The target is a YcgL domain-containing protein from Oxalobacteraceae, possibly just one domain of it. The site is mostly loops, with some strand and helix, and the binder is an antibody Fv.

Target sequence: MKVDVYKRPDSDGLFSYLVVPHQKPMPQEVTNTDWQLHEQDVNFERDGRRHFTLQSEDAYRQIGEKGYAISHLSERAGDGAA

Starting antibody: VH: QVQLQESGPGLVKPSETLSLTCTVSGGSSSVSRYNWGWIRQPPGKGLEWIGSIEGSGYTNYNPSLKSRVTISVDTSKNQFSLKMNSMTAADTAVYYCARILFVESLSTSEYNSLVFAYWGQGTLVTVSS VL: QSALTQPPSVSGAPGQRVAISCTGSSANFADGILVHWYQQLPRTAPKLLIYGNNKRPSGVPDRFSGSQSGTSASLVITGLQPEDEADYFCQSEDDSLNAEVFGTGTKVTVL

The two are predicted to dock like this:
Amino acid sequence: MKVDVYKRPDSDGLFSYLVVPHQKPMPQEVTNTDWQLHEQDVNFERDGRRHFTLQSEDAYRQIGEKGYAISHLSERAGDGAA
Amino acid sequence: QVQLQESGPGLVKPSETLSLTCTVSGGSSSVSRYNWGWIRQPPGKGLEWIGSIEGSGYTNYNPSLKSRVTISVDTSKNQFSLKMNSMTAADTAVYYCARILFVESLSTSEYNSLVFAYWGQGTLVTVSS
Amino acid sequence: QSALTQPPSVSGAPGQRVAISCTGSSANFADGILVHWYQQLPRTAPKLLIYGNNKRPSGVPDRFSGSQSGTSASLVITGLQPEDEADYFCQSEDDSLNAEVFGTGTKVTVL
Repeated sequence: MKVDVYKRPDSDGLFSYLVVPHQKPMPQEVTNTDWQLHEQDVNFERDGRRHFTLQSEDAYRQIGEKGYAISHLSERAGDGAA
Repeated sequence: QVQLQESGPGLVKPSETLSLTCTVSGGSSSVSRYNWGWIRQPPGKGLEWIGSIEGSGYTNYNPSLKSRVTISVDTSKNQFSLKMNSMTAADTAVYYCARILFVESLSTSEYNSLVFAYWGQGTLVTVSS
Repeated sequence: QSALTQPPSVSGAPGQRVAISCTGSSANFADGILVHWYQQLPRTAPKLLIYGNNKRPSGVPDRFSGSQSGTSASLVITGLQPEDEADYFCQSEDDSLNAEVFGTGTKVTVL
């Protein structure tokens, strides 16, 4: 499906993604105001793979249930991973 | 710094269920906010991925083990757990719990790969009749 | 679920170069799939050594390097040291199974 992807970065290497069907508004229950548009009008395939830290099956389940998919806090590999 | 510690029985009889717990402490270490995995290693052999649990509650299991594995989280105790049914001698191994980090793909910035960066010390589980 | 193939053992004298191959199918090296490496010292848990094909975590010496090409990846140790005697495992994914896959492991012996 076509989606818009928002990212919420954290200064200590934590981040999360919010995936919304294209042209749908930001969900009302998403209360944080620091979501930044990361990608717009991109294909998010249900291919069993991970995209934007989200398993595609999990993302499609969330979108079906509540109209959007959100990742938990994600930790990137790098110099800060002690 | 995050610390992980496996706990559970060292000896399991054939056909019984293994139940292991990983206690997470130190740092920003809430189990509900991070991603976790279980890996095992038969004595003198290689590593085998058992499964993972993601912050959304999504679980992903090794296809060869999927029918008998359950991974779960207990946020009140800051723990995550492994249950494995129908144990056999082939399941004798050191069992590790680990925290997952995501690796950015150079071509897409999608974070579509993962590694196990913080490991517990491991616990030996022997399956013996 | 097949493991990635690694040589069972390699050896070298101190100061020499050793290379460890990690070979899989097209499913393990499909577009966007990365290879990672772990070092396991005797009687210890594995430690992340290389991630994202060729990146080193903080504290890993630059004598360790990784590369990936085709359906193969390589870990190279230059200036081999006695403390490098360990087991080394590669990791990738199986794209067709949505599964994490480790290599068969390679024992490095320092002569």

Numbering runs sequentially along each chain, not by an antibody scheme. At the start, heavy F102 lies against target R50, T53 and S74, while salt bridges join heavy E54 to target R50, heavy R99 to target E75 and light D95 to target R49. However plausible they look, all structures and binding effects here are predictions, not measurements. Each mutant is compared with the parent, the best design so far.

## Mutant 1

Heavy R99G/L101K/F102Y, in CDR-H3, is predicted to be neutral. Glycine gives up the salt bridge to target E75, and lysine touches E75 but no longer A77. Tyrosine keeps the ring's packing without the backbone hydrogen bonds to target E75 and A77. New contacts, including heavy E104 with target Y17, may compensate. The parent stays.

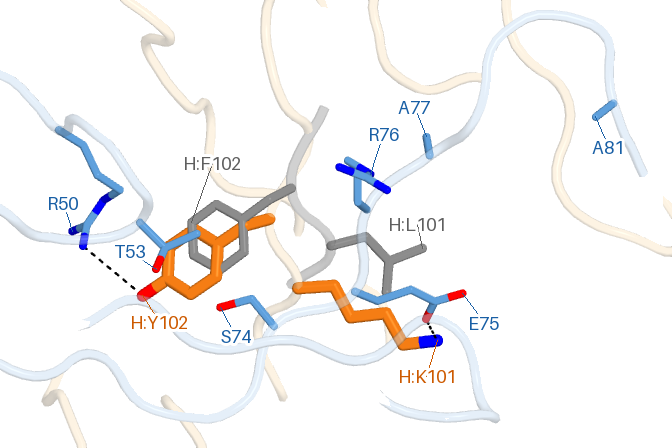
Heavy F102Y and L101K near target R50, T53 and E75, with old side chains gray, new ones orange and target residues blue. Throughout, dashed lines are the polar contacts of just the one model drawn; the discussion ignores those that don't recur across predictions.

## Mutant 2

Heavy F102L ranks level with the parent and is not kept. Leucine packs only against target T53 but preserves the backbone bonds to E75 and A77, suggesting that an aromatic ring is dispensable here.

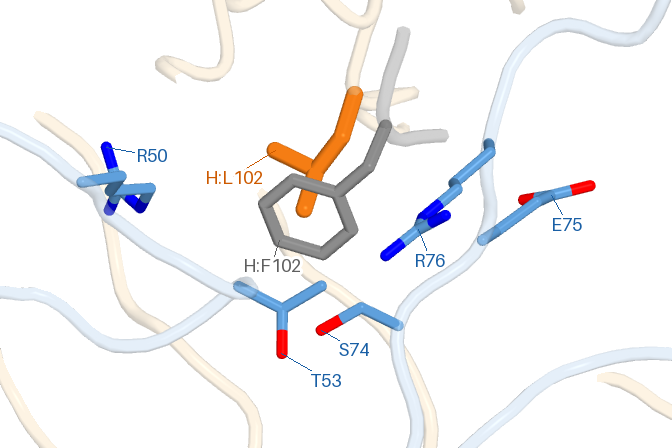
Heavy F102L beside target R50, T53 and S74.

## Mutant 3

Heavy N35K, in CDR-H1, also comes out neutral. Asparagine only grazes target L73, whereas lysine reaches the backbone of target T53. Heavy E54 loses its salt bridge to target R50, perhaps cancelling the gain, and the parent is unchanged.

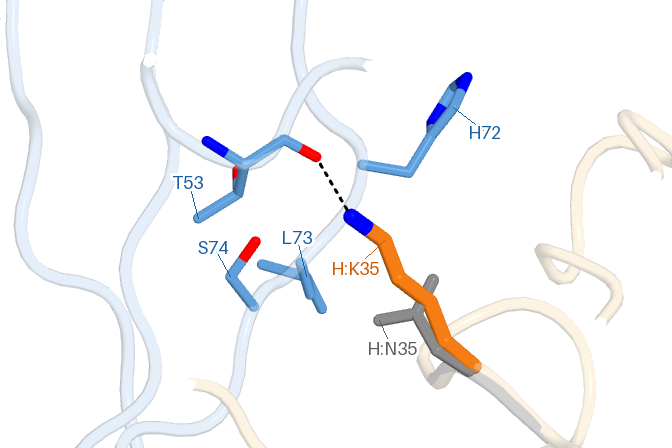
Heavy N35K with target T53, H72 and L73.

## Mutant 4

Heavy G55F/Y58R/Y118R ranks lower. In the parent, heavy Y58 of CDR-H2 rests on target Q55 and D58, while the other two positions hardly reach the target. The mutant cannot be placed reliably, so contacts cannot explain the result.

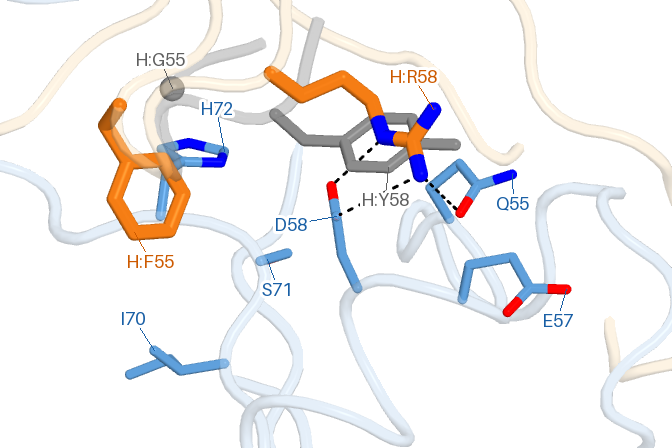
Heavy Y58R and G55F with target Q55, D58 and H72.

## Mutant 5

Heavy N112T, in CDR-H3, is predicted to be strongly beneficial and becomes the parent. Asparagine merely brushes target R50. Threonine packs against target R50 and T53, pairs backbone to backbone with R50, and hydrogen bonds to the backbone of F52 and T53. Its short, branched side chain offers both a hydroxyl and a methyl group, which probably suits a close approach to this loop. Elsewhere, heavy R33 gains bonds to target S11 and D12.

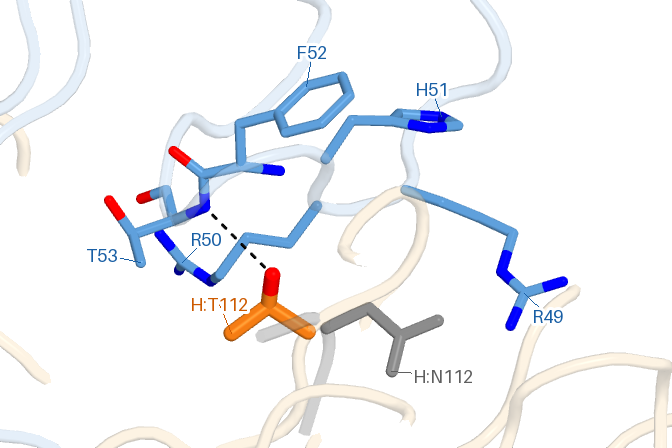
Heavy N112T beside target R50, F52 and T53.

## Mutant 6

Heavy Y34F/E54F/E104D ranks worse. Heavy F34 keeps target L14 but trades E75 for L73. Heavy F54 packs against target Q55, removing a like-charge approach to D58 but also the salt bridge to R50. The shorter heavy D104 still pairs with target R76 but loses Y17. Lost polar contacts may be the cost, though no single edit can be blamed.

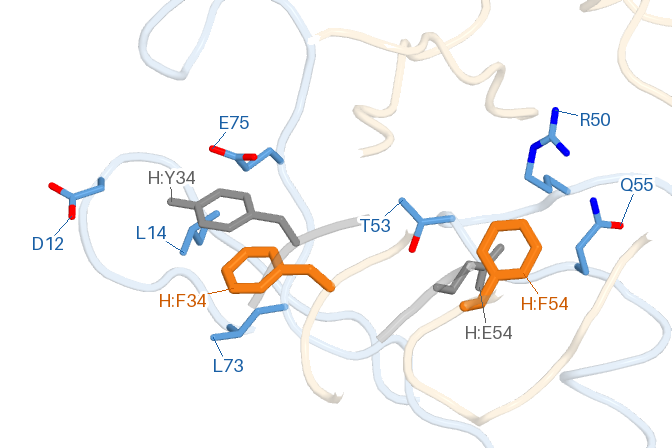
Heavy Y34F and E54F among target L14, R50, Q55 and L73.

## Mutant 7

The prediction for heavy Y58W is deleterious. Tyrosine covers target Q55 and D58, while tryptophan keeps only D58. The larger ring apparently fits this patch less well.

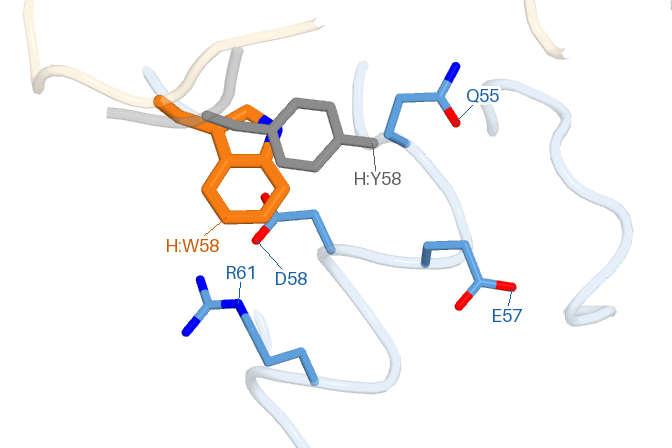
Heavy Y58W near target Q55 and D58.

## Mutant 8

Heavy F102I ranks far lower. The backbone bonds to target E75 and A77 survive, but packing against R50, T53 and S74 disappears, and CDR-H1 loses contacts too. Leucine, tolerated in the earlier parent, still reaches target T53, so isoleucine's branching next to the backbone may be the problem.

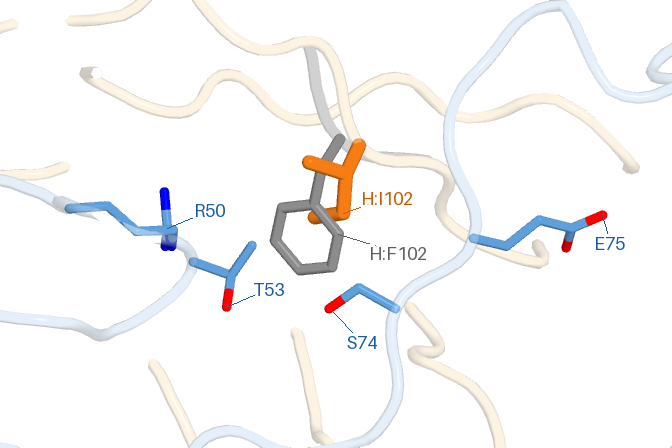
Heavy F102I with target R50, T53, S74 and E75.

## Mutant 9

Heavy R33Y/S109H/E110V is predicted to be strongly deleterious. Arginine forms salt bridges with target D10 and D12, hydrogen bonds to S11 and lies against L14 and L73; tyrosine retains only L73. Heavy position 109 remains peripheral, and valine adds packing against target H51 and F52. Losing the arginine network is the likeliest cause, although that edit is not tested alone.

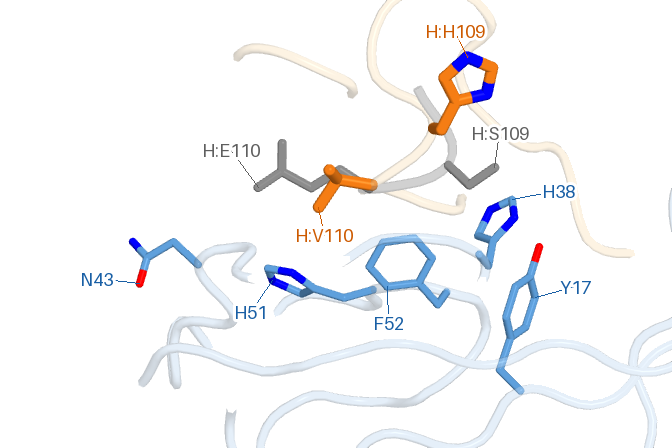
Heavy E110V and S109H near target H51 and F52.

## Mutant 10

With heavy Y34N, the design ranks far worse. Tyrosine spans target L14 and E75, whereas the small asparagine scarcely reaches E75. The antibody shifts, and heavy S32 and R33 lose hydrogen bonds, suggesting that bulk here helps seat CDR-H1.

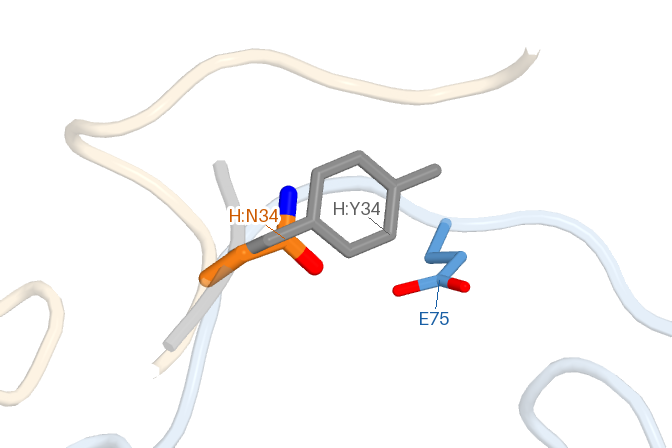
Heavy Y34N near target E75, with the old binder laid onto the new pose.

## Mutant 11

Heavy N35Y/L101F/S109H ranks much lower. Tyrosine moves a hydrogen bond from the backbone of target L73 to that of H72, phenylalanine keeps leucine's partners, and histidine engages target H51. Meanwhile, heavy R33 loses its salt bridges to target D10 and D12. That may outweigh the local gains, but the responsible edit is unclear.

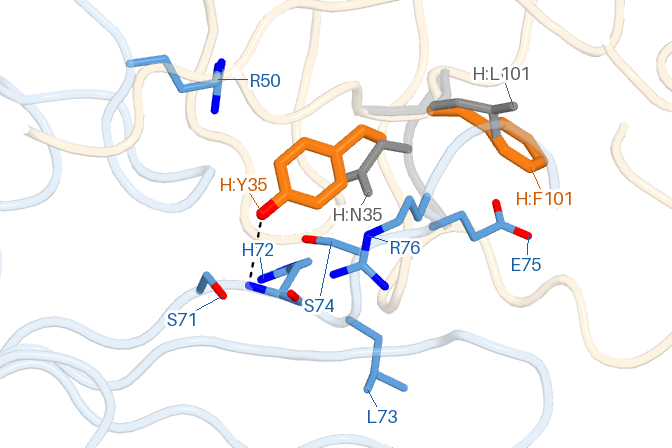
Heavy L101F and N35Y with target H72, L73 and E75.

## Mutant 12

Heavy Y34R is predicted to be neutral, leaving the parent in place. Arginine maintains packing against target L14 and adds a salt bridge to E75 and a backbone hydrogen bond with H72. Salt bridges elsewhere rearrange, with heavy R33 losing target D12 and heavy E54 losing target R50, which may offset the gains.

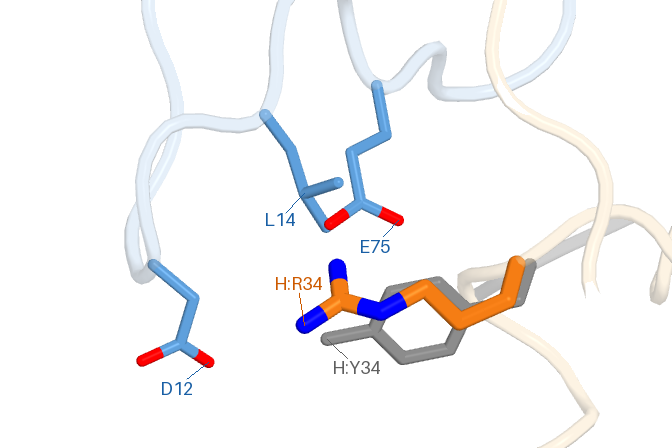
Heavy Y34R beside target D12, L14 and E75.

## Mutant 13

Heavy Y34R/E110G/V115A ranks higher, and all three edits carry forward. Arginine makes the same contacts as in mutant 12. Glycine preserves the backbone bond to target F52, which needs no side chain, and alanine gives up a marginal contact with target A77. Heavy Y111 gains a hydrogen bond to target D47. Since Y34R alone is neutral, one or both CDR-H3 edits seem to contribute, perhaps by letting the loop settle.

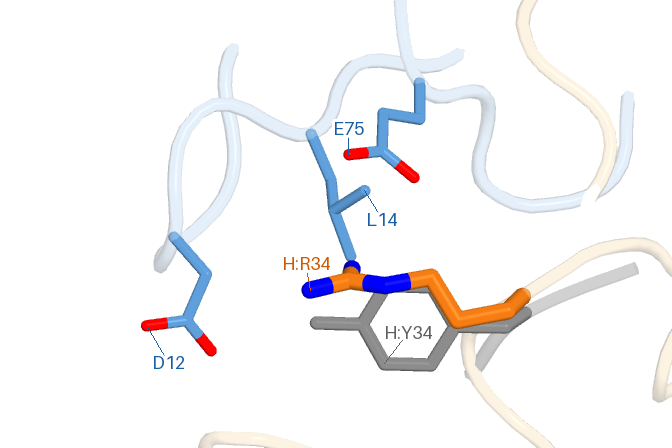
The heavy Y34R edit of this mutant, with target D12, L14 and E75.

## Mutant 14

The reversion heavy R34Y is predicted to be deleterious. Tyrosine still lies against target L14 but loses the bonds to E75 and H72. Arginine therefore appears to help alongside heavy G110 and A115, and it stays. An edit's value can depend on its background.

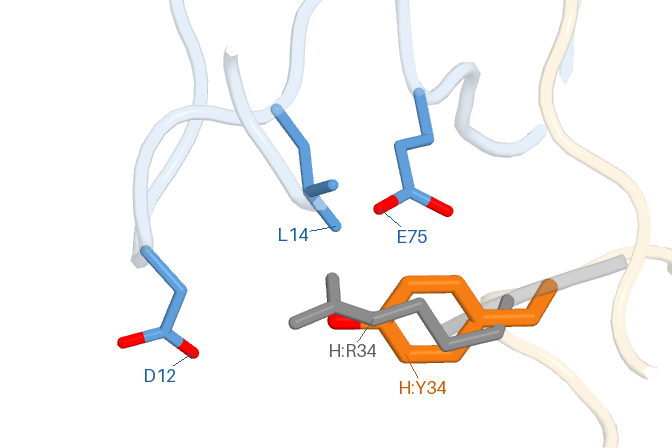
Heavy R34Y near target D12, L14 and E75.

## Mutant 15

Heavy N60D, in CDR-H2, ranks better and is kept. Asparagine sits at the fringe of target R50 and Q55, while aspartate hydrogen bonds to Q55. Heavy E54 regains its salt bridge to target R50 as light E100 loses one. The new bond, and a negative charge near that arginine, plausibly explain the gain.

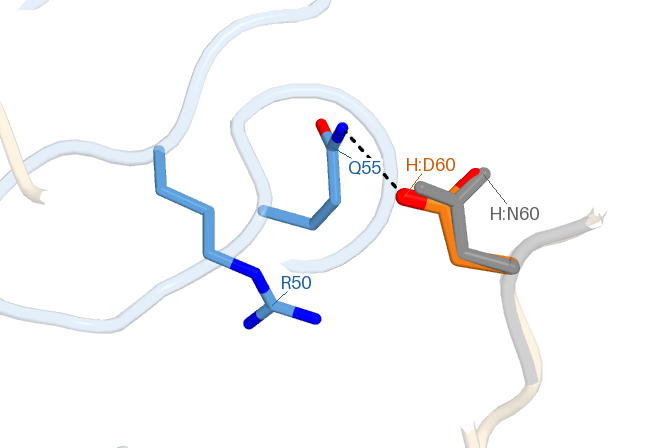
Heavy N60D with target R50 and Q55.

## What the predictions favor

The best design carries heavy Y34R/N60D/E110G/N112T/V115A. It ranks far higher than the start, and its interface is modelled with confidence.

Final antibody: VH: QVQLQESGPGLVKPSETLSLTCTVSGGSSSVSRRNWGWIRQPPGKGLEWIGSIEGSGYTDYNPSLKSRVTISVDTSKNQFSLKMNSMTAADTAVYYCARILFVESLSTSGYTSLAFAYWGQGTLVTVSS VL: QSALTQPPSVSGAPGQRVAISCTGSSANFADGILVHWYQQLPRTAPKLLIYGNNKRPSGVPDRFSGSQSGTSASLVITGLQPEDEADYFCQSEDDSLNAEVFGTGTKVTVL

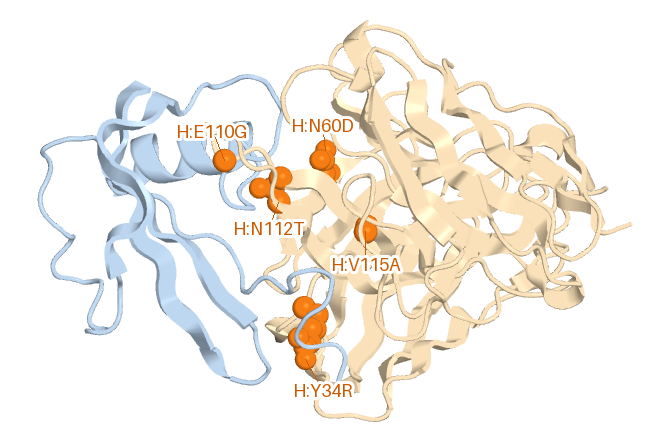
The whole final complex, with the target pale blue, the binder pale orange and side chains that differ from the start as orange spheres.

The predictions favor a close fit to the target loop from R49 to T53. Threonine at heavy 112 gives the clearest single gain, and heavy 102 needs a side chain that reaches target T53, such as phenylalanine. Heavy 110 bonds through its backbone, so glycine suffices.

Around that core, they favor complementary charges: arginine at heavy 33 facing the acidic stretch around target D10, and acids at heavy 54 and light 95 facing target R50 and R49. Heavy 34 needs enough bulk to reach target L14, ideally an arginine that also pairs with E75 when heavy 110 and 115 are small. Tyrosine at heavy 58 and aspartate at heavy 60 suit target Q55.

In the heavy chain, the predictions argue against asparagine at 34, tryptophan at 58 and isoleucine at 102, and, less directly, against combinations that strip R33 of its salt bridges altogether.